Biochemist: The target is a bacterial protein containing a cold-shock domain, and the binder is an antibody Fv.

Target sequence: MASGTVKWFNAEKGFGFISHQGNPDLFAHFSAIKSTGFKKLNEGDEVDFDVQQGQNGKGPQATNIVVTKAAPEGSYNSRPQRSNSW

Starting design: VH: EVQLVQSGAEVKKPGESLKISCKGSGYTSPAYFIGWVRQMPGKGLEWMGDILFYGLVTTYSEKFKVQVTISADKSISTAYLQWSSLKASDTAMYYCARLYIDTDVENGTYFDYWGQGTLVTVSS VL: DIVMTQTPLSLSVTPGQPASISCRSSQSLLDKKGNNILHWYLQKPGQSPQLLIYKASNRFSGVPDRFSGSGSGTDFTLKISRVEAEDVGVYYCSQTLTNPITFGQGTKVEIK

Computed backbone of the complex, before any changes:
């Protein structure tokens, strides 16, 4: 279990990156967010997560992402996620 | 080295189905898209849509959303563009290209490597 | 949709002379942090497009330094300081800030 800060998250495209001090930025997909509601992250959210090592030439990514402290209002894009085929 | 290798040229009749492929190699990022770009004869470039190889999330241009299906097989690093019923107006060159993702810049994507193209000819 | 407008649509250049291509977007291409999400591609005759410039002014790996990009917001320029025969082809600008991803109409560059 690791902690970091959401660097950015594009709700339209369903992905973003988490800053993980002392490590490369980690890919974060909306499907990896543990939430019973709207699955998105906001820039500046503090999160806990697991690091999953990549396979088949893919780098590491964040899994089991939980928001532990929401970013202050006005520091993120609040637009609704667009309809995609997910 | 990053490479995108597309399936070969196709000659088809109206009403036939088609699935063309784009196999990628040489990159290690968990986060990349493969986008499909159409170029009609003598015309410019049109983004058709892309697929994120994590979770296989697709995004379509509204123009192409009901005309084609974009899919992928992550296990072989291959993206697909598929028609259920071709029309003569689908005659074009189809490129796949990797959308590189800059982790420091939201929407900081750009097509950094392109496949060789697949010419699709649909004629009666 | 963000409309990308290139001028000129065709350009005939004496070898060794400079060339300049303009790209104007219908909306600002600046992100929240001041990055310009505008890219330039070259499609040489019979070839796939290739990346020249990303994020308005950054040359991609292997691109000669005679290519430079500038501009901000809605107005962007690609310059070739000394046009060479291998620079012939169609140049496209493109934005990836907002879906749908859009391209300019293309500028065909020829040697006269």
């Amino acid at each position: 279990m690791a902690s970091g800060t959401v660097k950015w998250f594009n709700a339209e495209k369903g992905f973003g990156f988490i800053s993980h001090q002392g490590n490369p930025d980690l890919f974060a997909h909306f499907s990896a967010i543990k939430s019973t509601g709207f699955k998105k992250l906001n820039e500046g959210d503090e999160v806990d997560f697991d690091v999953q090592q990549g396979q088949n030439g893919k780098g590491p990514q964040a899994t089991n992402i939980v928001v532990t402290k929401a970013a202050p209002e006005g520091s993120y894009n609040s637009r609704p996620q667009r309809s995609n085929s997910w | 080295e990053v490479q995108l290798v597309q399936s070969g040229a196709e000659v088809k009749k109206p009403g036939e189905s088609l699935k063309i492929s784009c196999k990628g190699s040489g990159y290690t990022s968990p986060a990349y898209f493969i986008g499909w770009v159409r170029q009609m004869p003598g015309k410019g470039l049109e983004w058709m849509g892309d697929i994120l190889f994590y979770g296989l999330v697709t995004t379509y241009s509204e123009k192409f959303k009901v005309q084609v299906t974009i899919s992928a097989d992550k296990s072989i690093s291959t993206a697909y563009l598929q028609w259920s019923s071709l029309k003569a107006s689908d005659t074009a060159m189809y490129y796949c290209a990797r959308l590189y993702i800059d982790t420091d810049v939201e929407n900081g994507t750009y097509f950094d490597y392109w496949g060789q193209g697949t010419l699709v000819t649909v004629s009666s | 949709d963000i409309v990308m407008t290139q001028t000129p649509l065709s350009l005939s250049v004496t070898p060794g002379q400079p060339a300049s291509i303009s790209c104007r977007s219908s909306q600002s291409l600046l992100d929240k942090k001041g990055n310009n999400i505008l890219h330039w591609y070259l499609q040489k005759p019979g070839q796939s497009p290739q990346l020249l410039i990303y994020k308005a002014s950054n040359r991609f790996s292997g691109v000669p330094d005679r290519f430079s990009g500038s501009g901000s917001g809605t107005d962007f320029t690609l310059k070739i300081s000394r046009v060479e025969a291998e620079d012939v082809g169609v140049y496209y600008c493109s934005q990836t800030l907002t879906n749908p991803i859009t391209f300019g109409q293309g500028t065909k560059v020829e040697i006269k």

Where is the site?

Structural biologist: Mostly on the target's strands, which expose Trp8, Phe15, Phe17 and Phe27, with charged loop residues such as Lys13, Glu43 and Lys58 around them. Every structure and binding effect we discuss is a computational prediction, not a measurement. Numbering is sequential along each chain. Each mutant is built on and compared with the parent, meaning the best design so far.

Biochemist: VH Thr109, in CDR-H3, has no stable contact with the target. Does Thr109 to Met sacrifice binding strength?

Structural biologist: No, predicted strength is preserved. The longer methionine reaches target Lys13, but brings no clear advantage, so the parent stays.

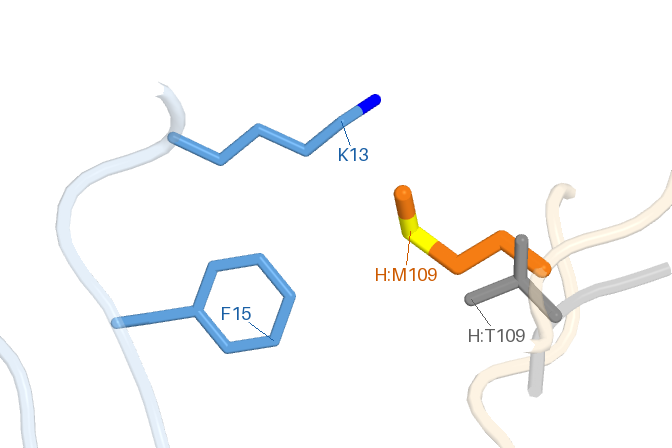
VH Thr109 to Met beside target Lys13 and Phe15, with the old side chain gray, the new one orange and target residues blue. Dashes in these pictures mark polar contacts in a single prediction; the text follows the consensus of the predictions, so the two can differ.

Biochemist: VH Tyr27 grazes target Gly57, VH Phe53 has no lasting contact, and VH Glu106 rests on target Trp8. Compare a mutant carrying VH Tyr27 to Thr, Phe53 to Trp and Glu106 to Val with the parent: which binds more tightly?

Structural biologist: The parent is predicted to, and it stays. The mutant cannot be placed reliably on the target, so I cannot trace the loss to any one contact or substitution.

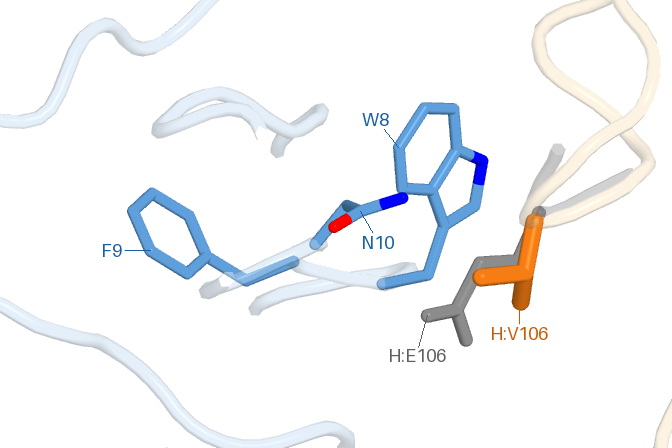
VH Glu106 to Val, with target Trp8, Phe9 and Asn10.

Biochemist: Explain what VH Tyr27 to Asn alone does to binding, given that light touch on target Gly57.

Structural biologist: It leaves predicted binding unchanged and is not kept. Asparagine finds no steady partner, and VH Thr103 stops packing against target Asp25. Both lost contacts seem dispensable here.

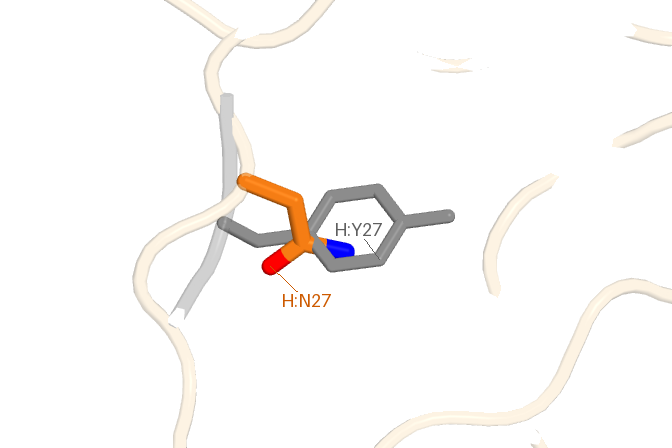
VH Tyr27 to Asn, with no target residue near enough to draw.

Biochemist: VH Pro30 sits against target Phe27 and Gly59, and VH Asn107 hydrogen-bonds to target Asn10. Should I expect VH Pro30 to Val, Phe53 to Gln and Asn107 to Gln together to leave binding intact, or change it?

Structural biologist: Expect it to stay intact, so the parent remains. The valine keeps proline's partners and adds target Lys58, VH Gln53 stays unengaged, and VH Gln107 only brushes target Asn10 and Lys13. Extra packing might offset the lost hydrogen bond.

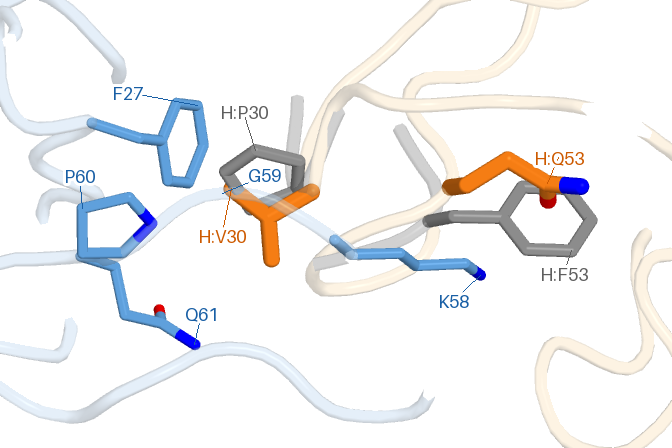
VH Pro30 to Val and Phe53 to Gln, with target Phe27, Lys58 and Gly59.

Biochemist: VH Thr103 makes a backbone hydrogen bond to target Trp8, lies against target Phe17 and Asp25, and hydrogen-bonds to that aspartate. Does Thr103 to Lys weaken binding?

Structural biologist: No, modelled binding looks unaffected, and threonine stays. Lysine keeps the backbone bond and packing and forms a salt bridge with target Asp25. It also approaches target Lys7, whose like charge may cancel the benefit.

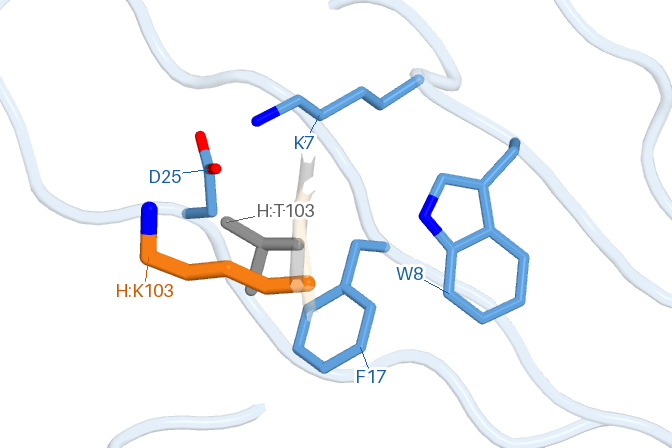
VH Thr103 to Lys, with target Lys7, Trp8, Phe17 and Asp25.

Biochemist: VH Ile101 nestles against target Trp8, Phe15 and Phe17. Does combining VH Ile101 to Val with VH Pro30 to Leu, beside target Phe27 and Gly59, and VH Thr109 to Met sacrifice strength?

Structural biologist: No, predicted strength improves, and this becomes the parent. The leucine meets target Phe27 and Gln61, the valine keeps target Trp8 and Phe15, and the methionine has no stable contact. VH Ala31 gains target Phe15 and Phe17, and VH Tyr27 gains target Lys58, though VH Thr103 loses its packing with target Asp25. CDR-H1 may fit the aromatic surface better, but no single substitution can take the credit.

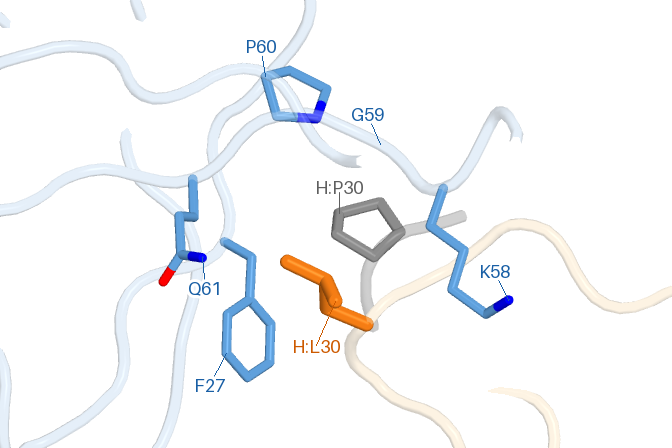
VH Pro30 to Leu, with target Phe27, Gly59 and Gln61.

Biochemist: VL Lys33 forms a salt bridge with target Glu43. Which binds more tightly, the VL Lys33 to Asn mutant or the parent?

Structural biologist: Neither; they are predicted to be equivalent, so lysine stays. The bridge disappears, as does the contact between VH Leu52 and target Phe15. Neighbouring VL Lys32 also pairs with that glutamate, which may suffice.

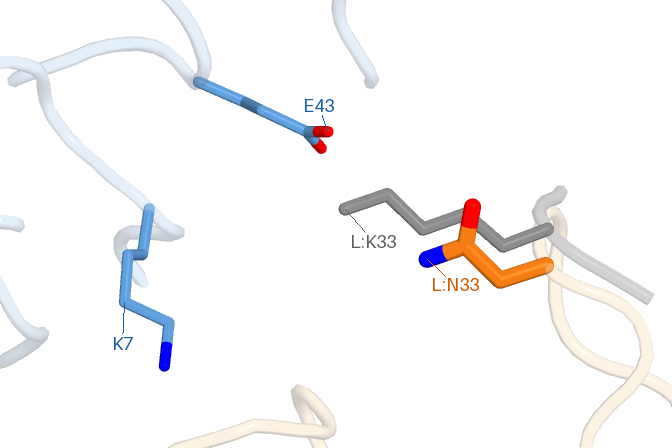
VL Lys33 to Asn, with target Lys7 and Glu43.

Biochemist: VH Tyr54 lies against target Phe27, His29 and Gln61, hydrogen-bonding to the last. Both VL lysines pair with target Glu43, and VL Lys32 also touches target Arg79. Explain what VH Tyr54 to Gln with VL Lys32 to Ser and Lys33 to Glu does to binding.

Structural biologist: It severely impairs predicted binding and is dropped. No dependable bound arrangement emerges. Plausibly, losing the ring costs aromatic packing, while the VL substitutions replace attraction to target Glu43 with repulsion.

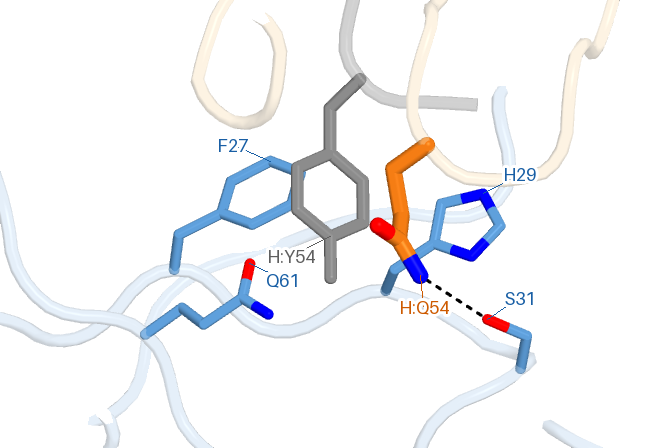
VH Tyr54 to Gln, with target Phe27, His29 and Gln61.

Biochemist: VH Asp102 only skims target Trp8. Should I expect Asp102 to Val to leave binding intact, or change it?

Structural biologist: Expect a change for the worse, so aspartate stays. Valine skims the same tryptophan, while VH Leu30 replaces VH Tyr27 against target Lys58. These contacts do not explain the loss; perhaps aspartate supports the shape of CDR-H3.

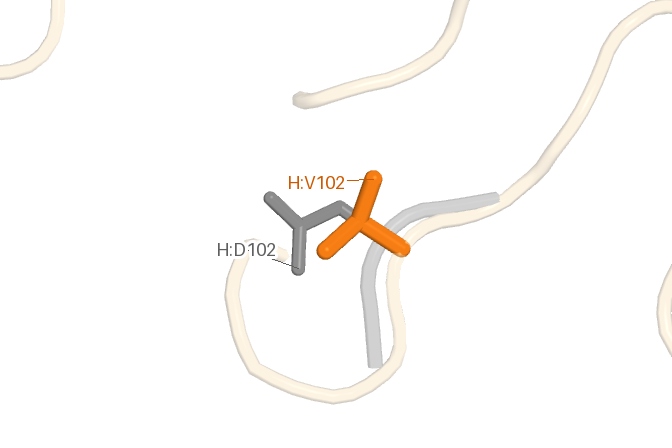
VH Asp102 to Val, with no target residue near enough to draw.

Biochemist: In the parent, VH Tyr27 touches target Lys58, while VH Leu30 and Tyr54 share target Phe27 and Gln61. Does combining VH Tyr27 to Ala, Leu30 to Phe and Tyr54 to Phe weaken binding?

Structural biologist: No, computed binding looks unaffected, and the parent stands. VH Phe54 keeps the ring's packing without the hydrogen bond, VH Phe30 spreads onto target Gly54 and Lys58 through Pro60, and the alanine hardly reaches target Lys58. VH Met109 gains target Phe15 and VL Asn99 gains target Glu12, but VH Thr28 loses its backbone bond to target Gly59. Gains and losses may balance.

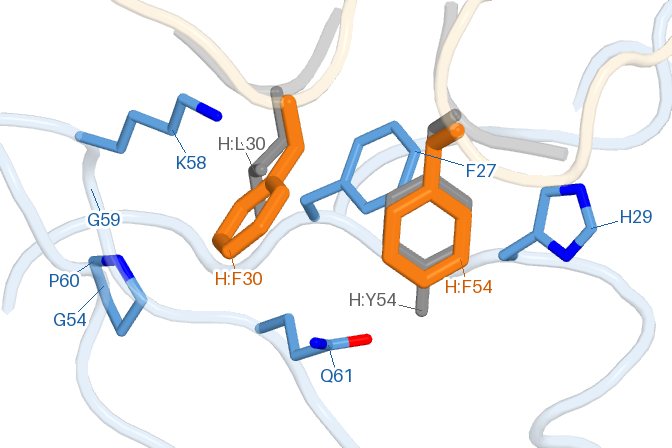
VH Leu30 to Phe and Tyr54 to Phe, with target Phe27, His29, Lys58 and Gln61.

Biochemist: Take those same two VH residues on target Phe27, and VL Lys32 on target Glu43 and Arg79. Do VH Leu30 to Pro, VH Tyr54 to Glu and VL Lys32 to Ser sacrifice strength?

Structural biologist: Yes, predicted strength is sacrificed, and none is kept. Proline contacts only target Lys58, and serine has no steady partner. Glutamate still lies against target Phe27 and His29, with a backbone bond to the histidine, but loses target Gln61. VH Ala31 leaves target Phe15 and Phe17, and VH Thr28 loses its backbone bond. Poorer coverage of the aromatic surface probably contributes.

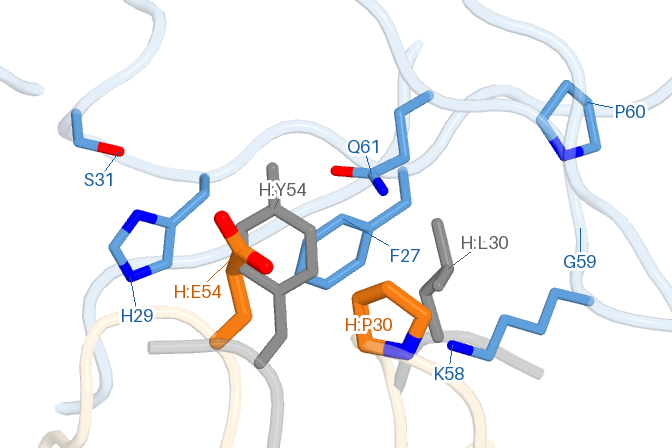
VH Tyr54 to Glu and Leu30 to Pro, with target Phe27, His29, Lys58 and Gln61.

Biochemist: VH Glu106 rests against target Trp8 and Asn10. Compare VH Glu106 to Lys with the parent: which binds more tightly?

Structural biologist: The mutant, by prediction, and it becomes the parent. Lysine stays on target Trp8 and hydrogen-bonds to the backbone of target Phe9. Its hydrocarbon stem likely suits the ring, while its amine donates a bond that glutamate cannot. Elsewhere, VH Tyr54 gains a backbone bond with target His29 and VL Asn99 meets target Glu12, while VH Thr28 loses its bond to target Gly59.

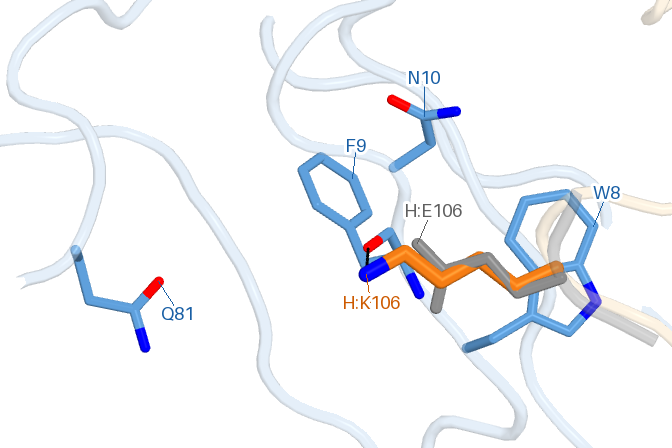
VH Glu106 to Lys, with target Trp8, Phe9 and Asn10.

Biochemist: VH Asn107 now just brushes target Asn10. Explain what Asn107 to Ser does to binding.

Structural biologist: It impairs predicted binding, so asparagine stays. Serine makes no stable contact. Since glutamine is tolerated in an earlier combination, serine may be too short, though so faint a contact is a weak explanation.

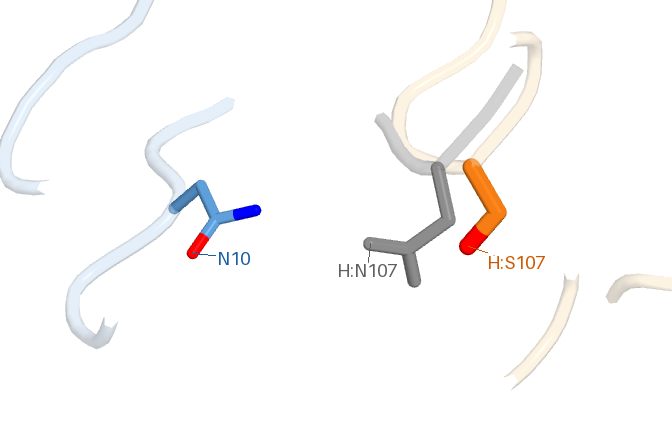
VH Asn107 to Ser, with target Asn10.

Biochemist: VH Phe33 presses against target Lys13 and Phe15. Should I expect Phe33 to Ile to leave binding intact, or change it?

Structural biologist: Expect a change for the better, making this the parent. Isoleucine keeps only target Phe15, but VH Val57 now reaches target Lys13 and VH Met109 reaches target Phe15. The smaller hydrophobic side chain may let its neighbours close in.

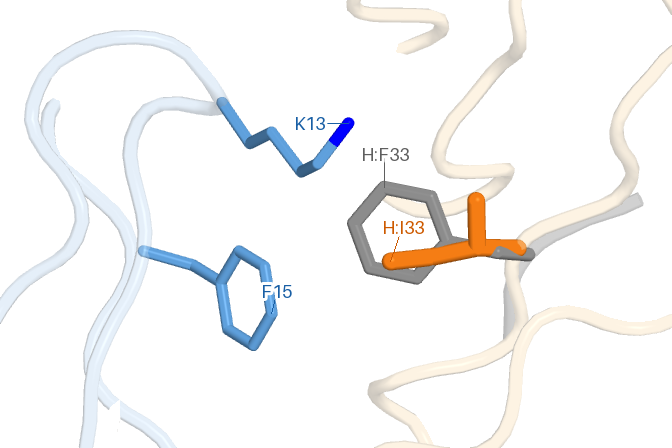
VH Phe33 to Ile, with target Lys13 and Phe15.

Biochemist: VL Asn99 touches and hydrogen-bonds to target Glu12. Does Asn99 to Leu weaken binding?

Structural biologist: No, modelled binding looks unaffected, and the parent stays. Leucine retains the packing without the hydrogen bond, suggesting that the bond adds little.

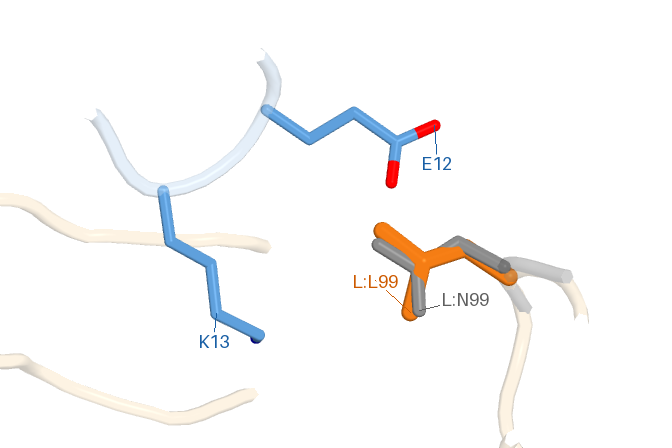
VL Asn99 to Leu, with target Glu12 and Lys13.

Biochemist: VH Thr28 grazes target Gly57, Lys58 and Gly59. Does Thr28 to His sacrifice strength?

Structural biologist: No, predicted strength is preserved, and threonine remains. Histidine sits just as loosely by target Asn56, Gly57 and Lys58, so probably neither side chain contributes much.

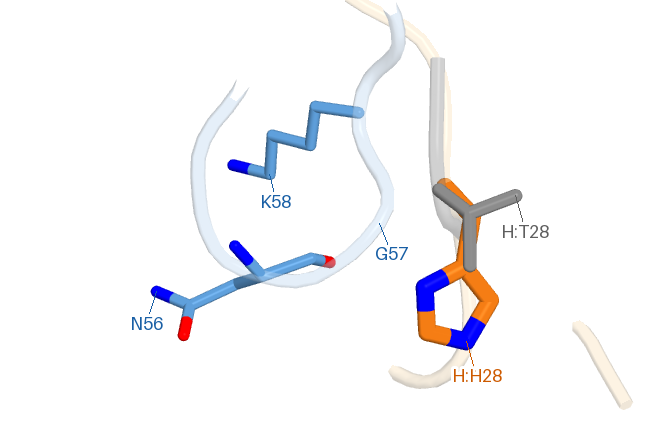
VH Thr28 to His, with target Asn56, Gly57 and Lys58.

Biochemist: Which design is best overall?

Structural biologist: The one carrying VH Pro30 to Leu, Phe33 to Ile, Ile101 to Val, Glu106 to Lys and Thr109 to Met. It is predicted to bind far better than the start, with a confidently modelled interface.

Its sequence is: VH: EVQLVQSGAEVKKPGESLKISCKGSGYTSLAYIIGWVRQMPGKGLEWMGDILFYGLVTTYSEKFKVQVTISADKSISTAYLQWSSLKASDTAMYYCARLYVDTDVKNGMYFDYWGQGTLVTVSS VL: DIVMTQTPLSLSVTPGQPASISCRSSQSLLDKKGNNILHWYLQKPGQSPQLLIYKASNRFSGVPDRFSGSGSGTDFTLKISRVEAEDVGVYYCSQTLTNPITFGQGTKVEIK

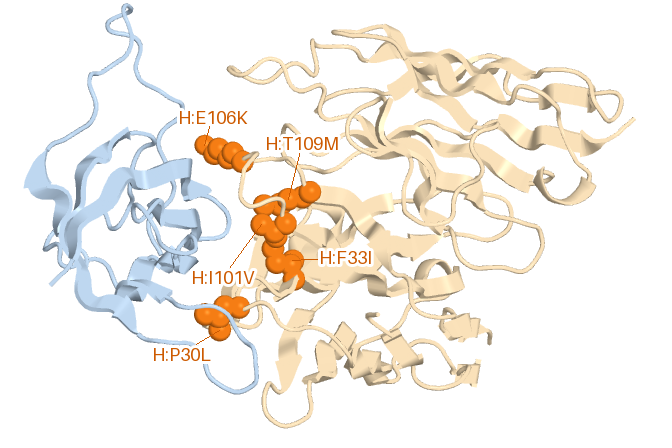
The whole final complex, with the target pale blue, the binder pale orange and side chains that differ from the start as orange spheres.

Biochemist: So what does this target want from a binder?

Structural biologist: The predictions favor covering its aromatic strands with aliphatic side chains: VH Leu30 on target Phe27, and VH Ala31, Ile33, Leu52 and Val101 around target Phe15. Bigger is not always better, as VH position 33 shows. They also favor a ring at VH 54, against target Phe27, His29 and Gln61, though that evidence comes from combined substitutions, and lysine at VH 106, along target Trp8 and bonded to the adjacent backbone.

Around this core, VH Thr103 makes backbone bonds, and VH Asp50, VH Asp104 and VL Lys33 pair with target Lys13, Lys7 and Glu43 respectively. The predictions argue against trading the VH 54 ring for a polar side chain while removing positive charge near target Glu43. They also disfavor valine for VH Asp102 and serine for VH Asn107, even though those residues scarcely touch the target.